Designing a minibinder for a Cantharellales DRBM domain-containing protein

The target is a DRBM domain-containing protein from Cantharellales, possibly just one domain of it: MPGTGRTYSAHVFGGYSRQLNNYIQSTRGRHTITWEEYPSGELHRLIWTVVIRVDGYPYGSGADYRKNIARDQAAMIALMTLGVIPVQYPY

The starting design is a minibinder of 93 residues: MSELSEEQKEFLDQLLMVLFNILVLMGVEPKEIKELLKRLRKRVEKEAKKAGISKELVDAIIELVEEEAKKHDDFDEEFFEKIVEKARKKASQ

Predicted structure:
């Protein structure tokens, strides 16, 4: 099998943060959502990590040198964990 | 000897990419990663059933990924590709 060229960083094509916010609003405040954002990394380049918690539990995570991409990545995973979108990964 | 349908192969590829994304979660305690994977597993099993993938295969893949995460604090593309290949070999048995 030839190499896939797959990378571990997600290319998120937008809208997941908005979709997650819309979903949480639709629950009429029944769920507490928090966004944790922090820089990290060992090489001479910092990477942003975003963790989304729902009712105190981790539901999604993302990492990218661009914070907005890390946020959208985390939102995508959280939507999957919530069952709002299917388990899938855009390339 | 490929016994998996194209739909099954696509689902497994998607699952491994999702699990890999979770593993790059820096700064979260291992028990919290486990809690996320536990909740995600419920969704994965439901969707895998629709694709004709057994719960046993899903469990084996998730357990393999969880075990490899315990061994390493750092991940790179070679590590991810090794896990993907190992899981696909198990799925084709």

Every structure and every effect on binding described here comes from computer prediction, not from measurement.

What happens when the binder takes R39E/L40F? Predicted binding is greatly reduced, and the starting design stays. In the binder's second helix, Arg39 lies against the target's Tyr57 and Tyr59, and Leu40 against its Met80 and Thr81. The variant cannot be placed reliably on the target. Glutamate may suit the aromatic rings less well, or phenylalanine may be too bulky; the pairing hides which matters.

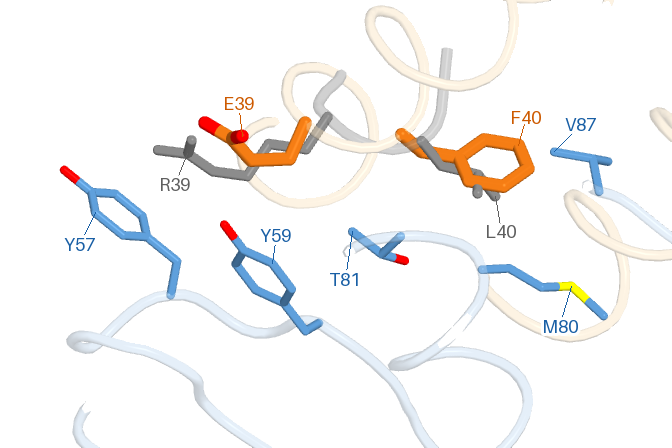
R39E/L40F near the target's Tyr57, Tyr59, Met80 and Thr81, with old side chains gray, new ones orange and target residues blue. In every panel, a dashed line is a polar contact in that particular model; only those that persist from model to model count as bonds in the text.

How does E77M fare? It underperforms badly in silico. Glu77, in the binder's fourth helix, has no consistent contact with the target, yet with methionine there the binding position becomes uncertain. The contacts do not explain this.

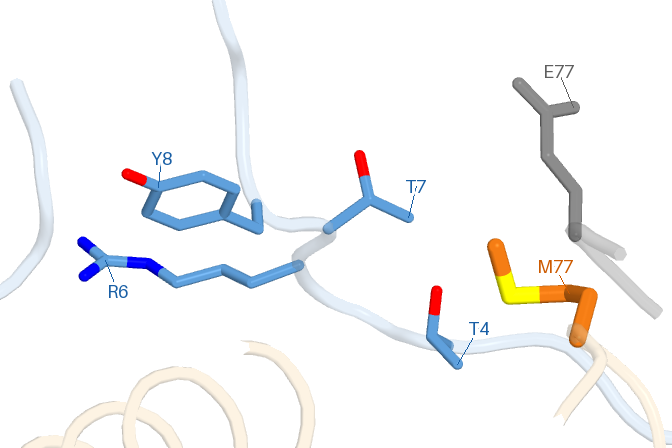
E77M with the target's Thr4, Arg6, Thr7 and Tyr8.

What does E47R/D74V do? It brings a large predicted loss. The binder's Glu47, in the second helix, rests on the target's Pro86 and Val87 and hydrogen bonds to the Val87 backbone, while its loop residue Asp74 has no regular partner. No dependable complex emerges. Arginine cannot accept a hydrogen bond as glutamate does, a possible cause, though D74V may contribute.

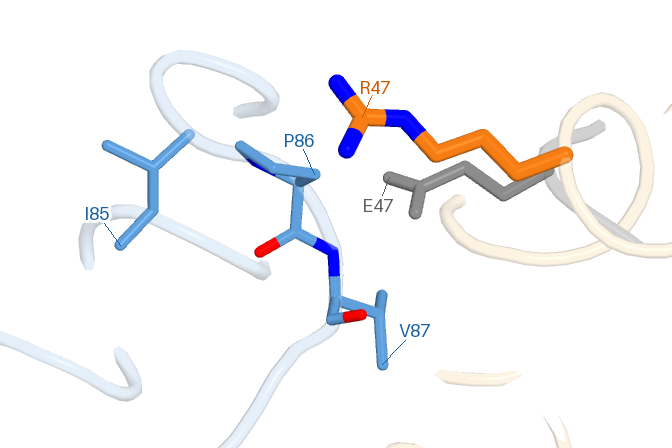
E47R laid onto the earlier pose, beside the target's Ile85, Pro86 and Val87.

And E32K, on its own? Predicted binding is reduced. Glu32, in the binder's second helix, forms a salt bridge with Arg53 on a target strand, and the lysine variant has no clear placement. Setting one positive charge opposite another probably turns an attraction into a repulsion.

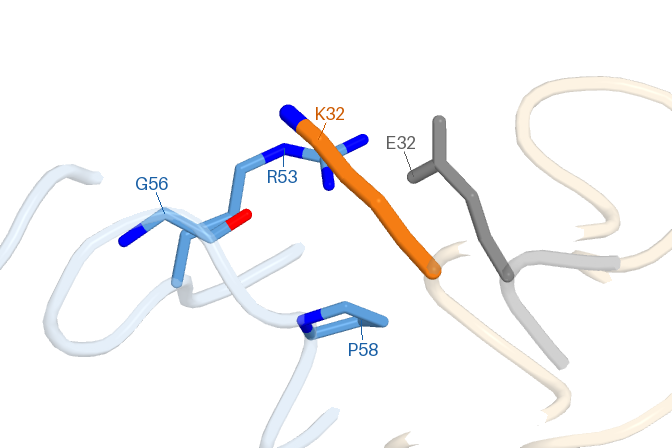
E32K laid onto the earlier pose, near the target's Arg53 and Pro58.

What comes of F20T/D74F? The result is a steep predicted loss. Neither Phe20, in the binder's first helix, nor its Asp74 touches the target consistently, so contacts offer no reason why the modelled complex becomes unreliable. An effect on the binder's own fold is possible.

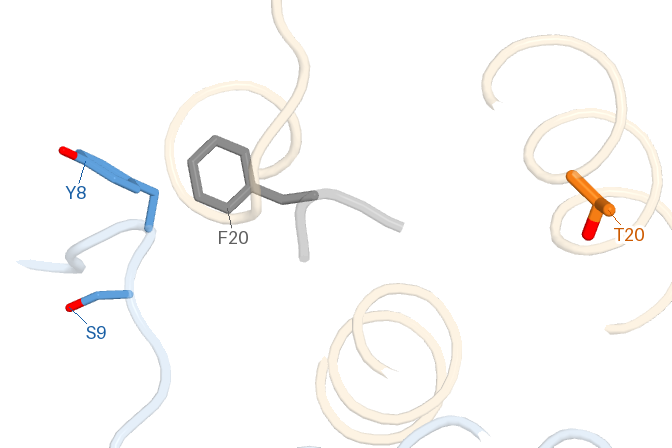
F20T laid onto the earlier pose, with the target's Tyr8 and Ser9.

How does D13G/E35D compare? It falls far short of the starting design in silico, and its position on the target is unresolved. The binder's Asp13, in the first helix, pairs with the target's Arg6, and its Glu35, in the second, leans on the target's Pro58. Glycine removes the charge and tends to loosen helices, while aspartate has less reach than glutamate. Either could be responsible.

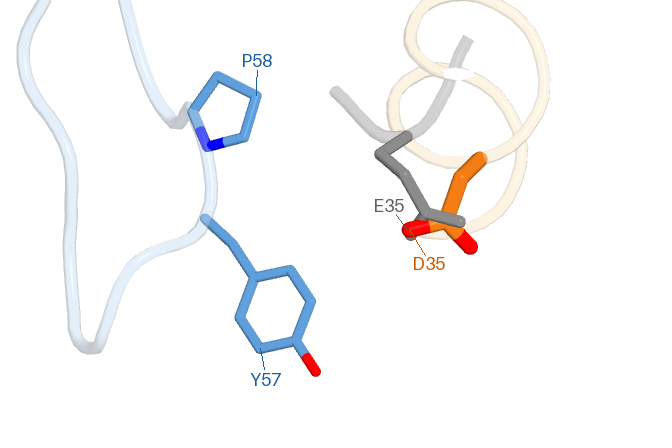
E35D laid onto the earlier pose, next to the target's Tyr57 and Pro58.

What is the effect of R88F? Predicted binding is essentially unchanged, so the change is not kept. Position 88, in the binder's fourth helix, makes no lasting target contact as arginine or as phenylalanine. The binder is modelled in a different pose, which the contacts at this position do not explain.

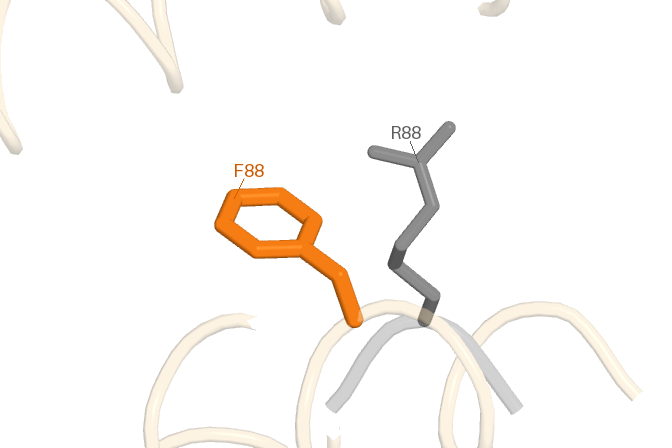
R88F with the old binder laid onto the new pose and no target residue close enough to draw.

What about V18F/F20I? Predicted binding drops sharply. Val18, in the binder's first helix, nestles among the target's Met80, Gln88 and Tyr89, whereas the binder's Phe20 has no stable contact. The variant finds no convincing placement. A phenyl ring may overfill the space valine occupies, but F20I is not tested separately.

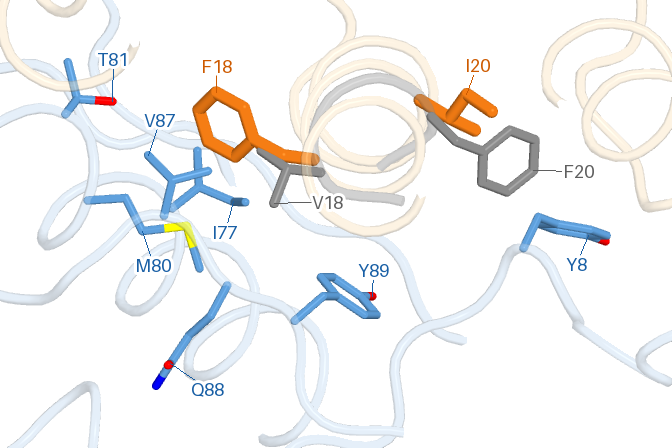
V18F/F20I laid onto the earlier pose, with the target's Tyr8, Met80, Gln88 and Tyr89.

Where does M17R/F80K lead? It outperforms the starting design by a wide margin in silico and becomes the best design so far. In the binder's first helix, Arg17 lies against the target's Tyr89, as Met17 did. Position 80, in its fourth helix, has no persistent target contact before or after, and its Val44 loses touch with the target's Val87. Arginine might add a cation–π attraction to the tyrosine ring, but the contacts hardly explain so large a gain, and neither change can take sole credit.

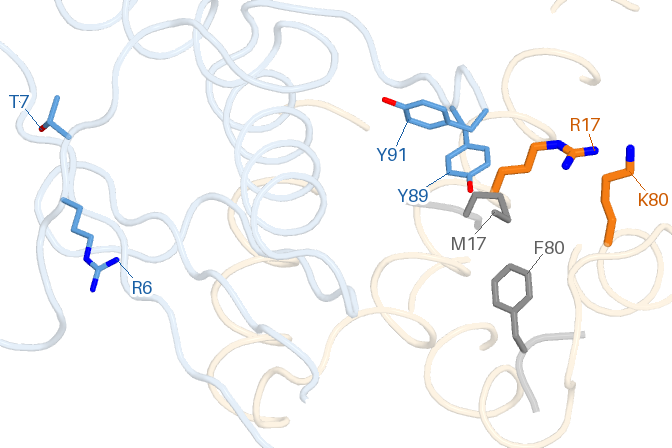
M17R/F80K with the target's Arg6, Thr7, Tyr89 and Tyr91.

With M17R/F80K carried forward, what does R39H/L40Y do? It causes a large predicted loss. The binder's Arg39 still covers the target's Tyr57 and Tyr59, and its Leu40 meets the target's Met80, but with the two new rings no trustworthy complex forms. As with R39E/L40F, a shorter residue at 39 accompanies an aromatic one at 40, so lost reach and crowding are both plausible.

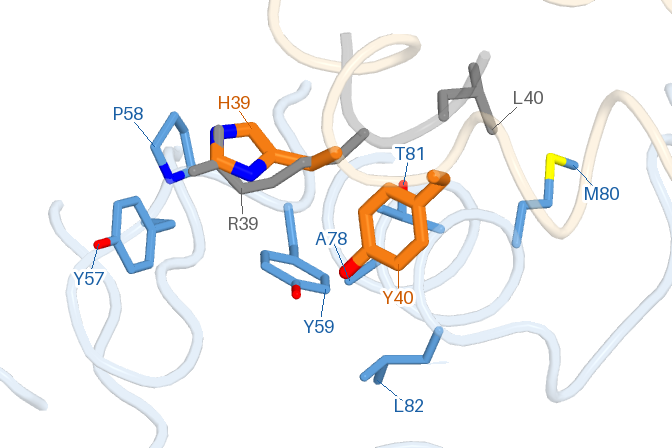
R39H/L40Y laid onto the earlier pose, by the target's Tyr57, Tyr59 and Met80.

How does E35K/R39K turn out? It strongly underperforms the best design so far in silico, with no settled binding position. The binder's Glu35 and Arg39 lie along the target strand bearing Tyr57, Pro58 and Tyr59. Lysine keeps the charge at 39 but lacks arginine's flat end, which suits aromatic rings. The charge reversal at 35 could matter just as much.

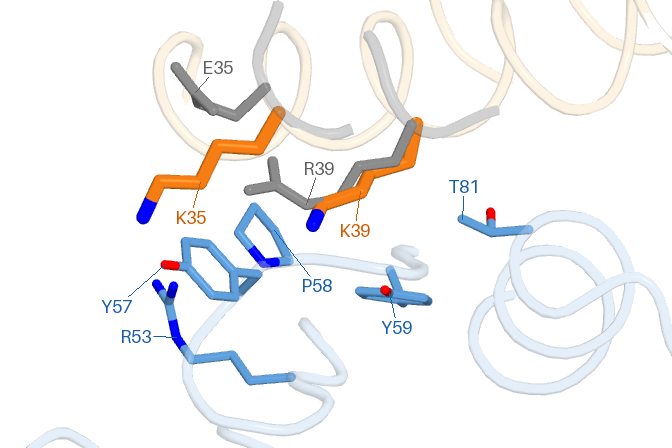
E35K/R39K laid onto the earlier pose, with the target's Arg53, Tyr57, Pro58 and Tyr59.

What does the single change V18S bring? Predicted binding is heavily reduced. The binder's Val18 fits against the target's Met80, Gln88 and Tyr89, and with serine the pose is in doubt. A small polar side chain probably leaves this largely hydrophobic patch poorly filled. Together with V18F/F20I, this suggests a need for a modestly sized nonpolar residue.

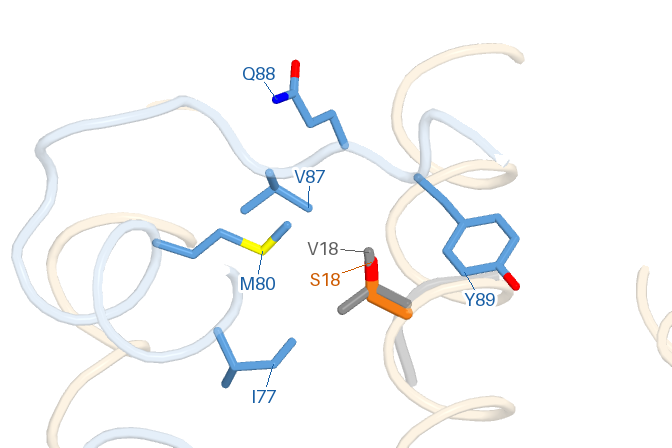
V18S laid onto the earlier pose, among the target's Met80, Gln88 and Tyr89.

What follows from R43K/I53V? A large predicted loss follows, and the binder has no firm placement. Its Arg43, in the second helix, now hydrogen bonds to the backbone of the target's Thr81 and Leu82 and touches Thr81 and Gly83, at the end of a target helix. Its loop residue Ile53 has no regular contact. Lysine may fit that helix end less well, although I53V could also disturb the binder.

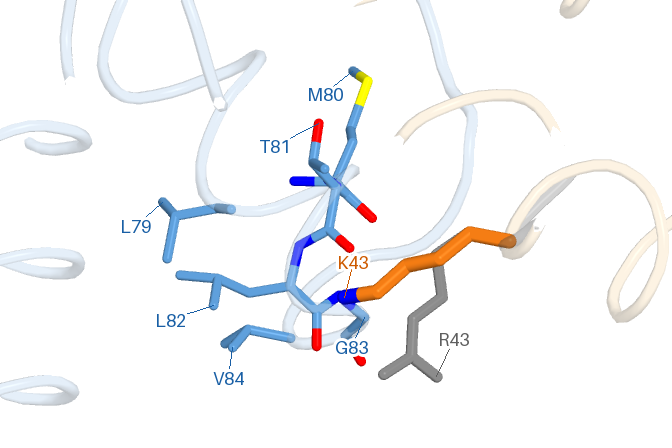
R43K laid onto the earlier pose, near the target's Thr81, Leu82 and Gly83.

How does the binder respond to N21L/E47V? It does much worse in silico, and the prediction cannot settle on a pose. Its Asn21, in the first helix, touches and hydrogen bonds to the target's Tyr89, while its Glu47 bonds to the backbone of the target's Val87. Neither new side chain can form hydrogen bonds, which may account for the loss, though their shares are unknown.

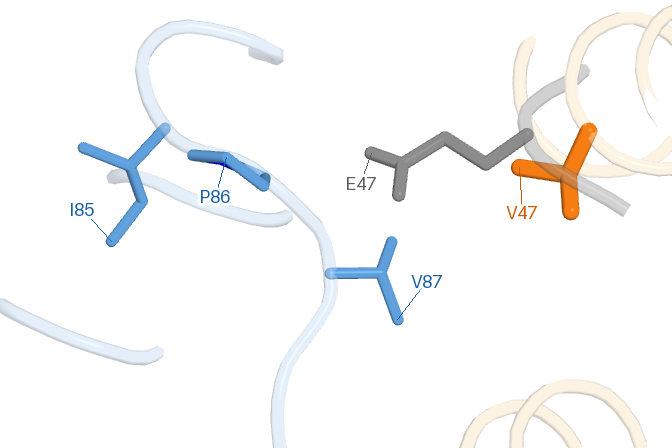
E47V beside the target's Ile85, Pro86 and Val87.

What is the outcome of Q14F/L36N? Predicted binding is greatly reduced. Gln14, in the binder's first helix, touches the target's Gln88 and hydrogen bonds to its Tyr89 backbone. Leu36, in the binder's second helix, sits on the target's Pro58, Tyr59, Gly60 and Ile77. The variant yields no credible arrangement, perhaps because it puts a nonpolar ring at a hydrogen bonding site and a polar amide on a hydrophobic surface.

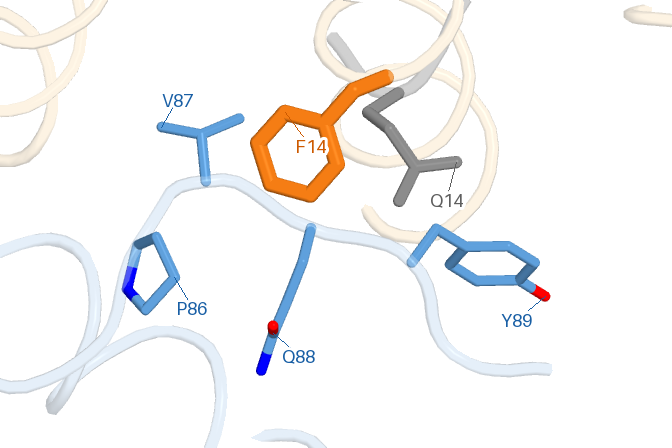
Q14F laid onto the earlier pose, with the target's Val87, Gln88 and Tyr89.

And Q14N at the same position? It gives a predicted gain and is kept. The binder's Asn14 retains both the contact with the target's Gln88 and the hydrogen bond to its Tyr89 backbone. The binder's Phe11 now reaches the target's Val87, while its Val18 loses contact with the target's Gln88. The shorter amide may let the first helix settle more snugly along this target loop.

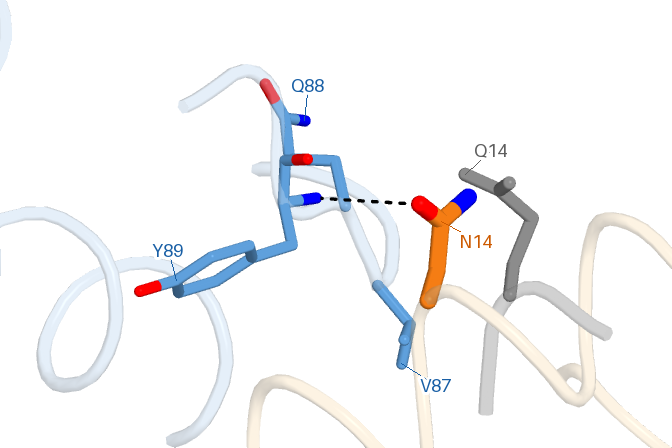
Q14N with the target's Val87, Gln88 and Tyr89.

What happens when V24H/R43Q is added? Predicted binding is improved, and both changes join the best design so far. Position 24, in the binder's first helix, has no consistent contact either way. The binder's Gln43 rests on the target's Thr81, Leu82 and Gly83 without arginine's backbone hydrogen bonds, and its Asn21 loses the hydrogen bond to the target's Tyr89. Those bonds therefore seem dispensable, but the contacts do not show which change produces the gain.

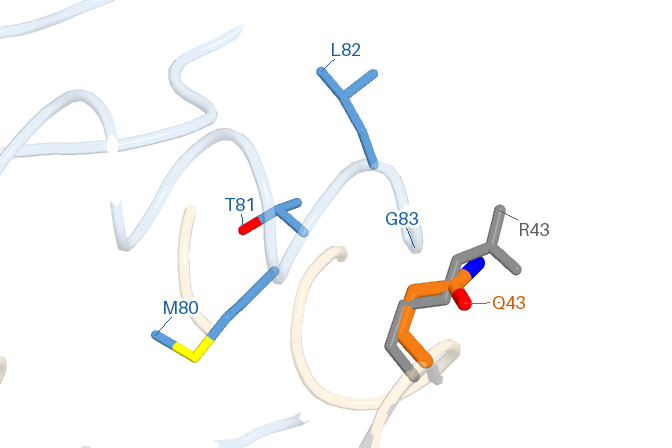
R43Q by the target's Met80, Thr81, Leu82 and Gly83.

How does V28L/E32Q perform? It underperforms severely in silico. The binder's loop residue Val28 grazes the target's Tyr38, Thr49, Val51 and Ser61, while Leu28 brushes only Val51 and Ser61. The binder's Gln32 merely skims the target's Arg53 and Pro58, and the salt bridge is gone. The binder also loses Phe11's contact with the target's Val87, Leu36's with Gly60, and the Gly27 backbone hydrogen bond to Tyr38. Given E32K, the missing negative charge is a likely contributor, though the larger leucine may also shift the loop.

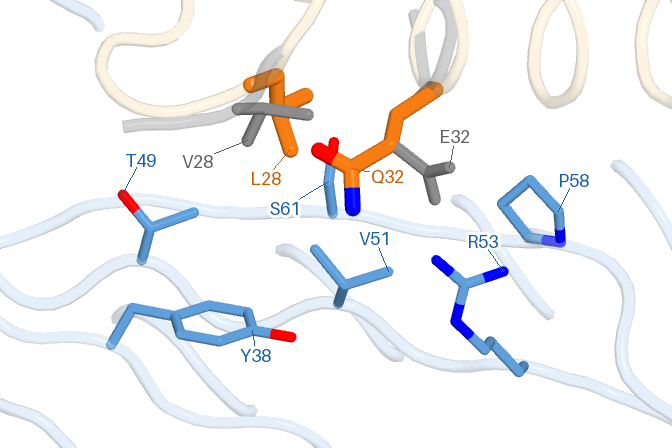
V28L/E32Q with the target's Tyr38, Val51, Arg53, Pro58 and Ser61.

What does L40V/Q43K do? It produces a large predicted loss and is not kept. The binder's Leu40 meets the target's Met80, and its Gln43 lies over the target's Thr81 to Gly83, but the variant cannot be positioned with any certainty. Valine may be too short to reach Met80. Lysine at 43 again accompanies a loss, though never as a lone change.

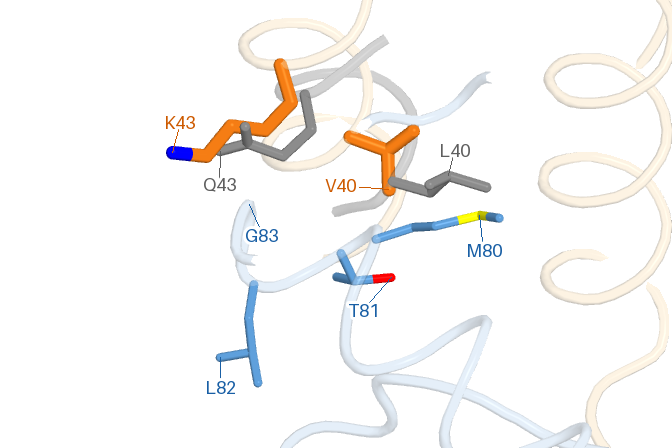
L40V/Q43K near the target's Met80, Thr81, Leu82 and Gly83.

The best design overall carries Q14N/M17R/V24H/R43Q/F80K, far outperforms the start in silico and has a confidently predicted interface: MSELSEEQKEFLDNLLRVLFNILHLMGVEPKEIKELLKRLRKQVEKEAKKAGISKELVDAIIELVEEEAKKHDDFDEEFKEKIVEKARKKASQ

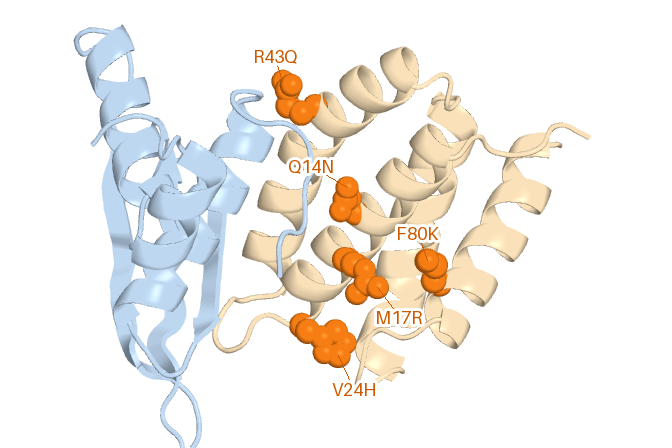
The whole final complex, with the target pale blue, the binder pale orange and side chains that differ from the start as orange spheres.

So what does this target want from a binder? Along the target's Pro86 to Tyr89 loop, the predictions favor a short amide at binder position 14 and glutamate at 47, both bonding to backbone, with Phe11, Arg17 and Asn21 lying alongside. Against the target's Ile77 and Met80, the favored design places medium-sized nonpolar side chains: Val18, Ile22, Leu36 and Leu40. Its Gln43 covers the end of that helix.

On the target's strands, the predictions favor an acidic binder residue at 32 opposite Arg53, with the binder's Glu35 on Pro58 and its Arg39 across Tyr57 and Tyr59. The binder's Leu25 also rests on the target's Ser61 to Ala63, and the backbone of its Met26 and Gly27 bonds to the target's Thr49 and Tyr38.

The predictions most directly disfavor serine at binder position 18, lysine at 32 and methionine at 77. Aromatic rings at 14, 18 or 40, lysine at 43, and replacements for Glu35, Leu36, Arg39 or Glu47 also look risky, though that evidence comes only from paired changes. Positions without steady contacts cannot be assumed neutral, and Arg17 with Lys80, like His24 with Gln43, is supported only as a pair.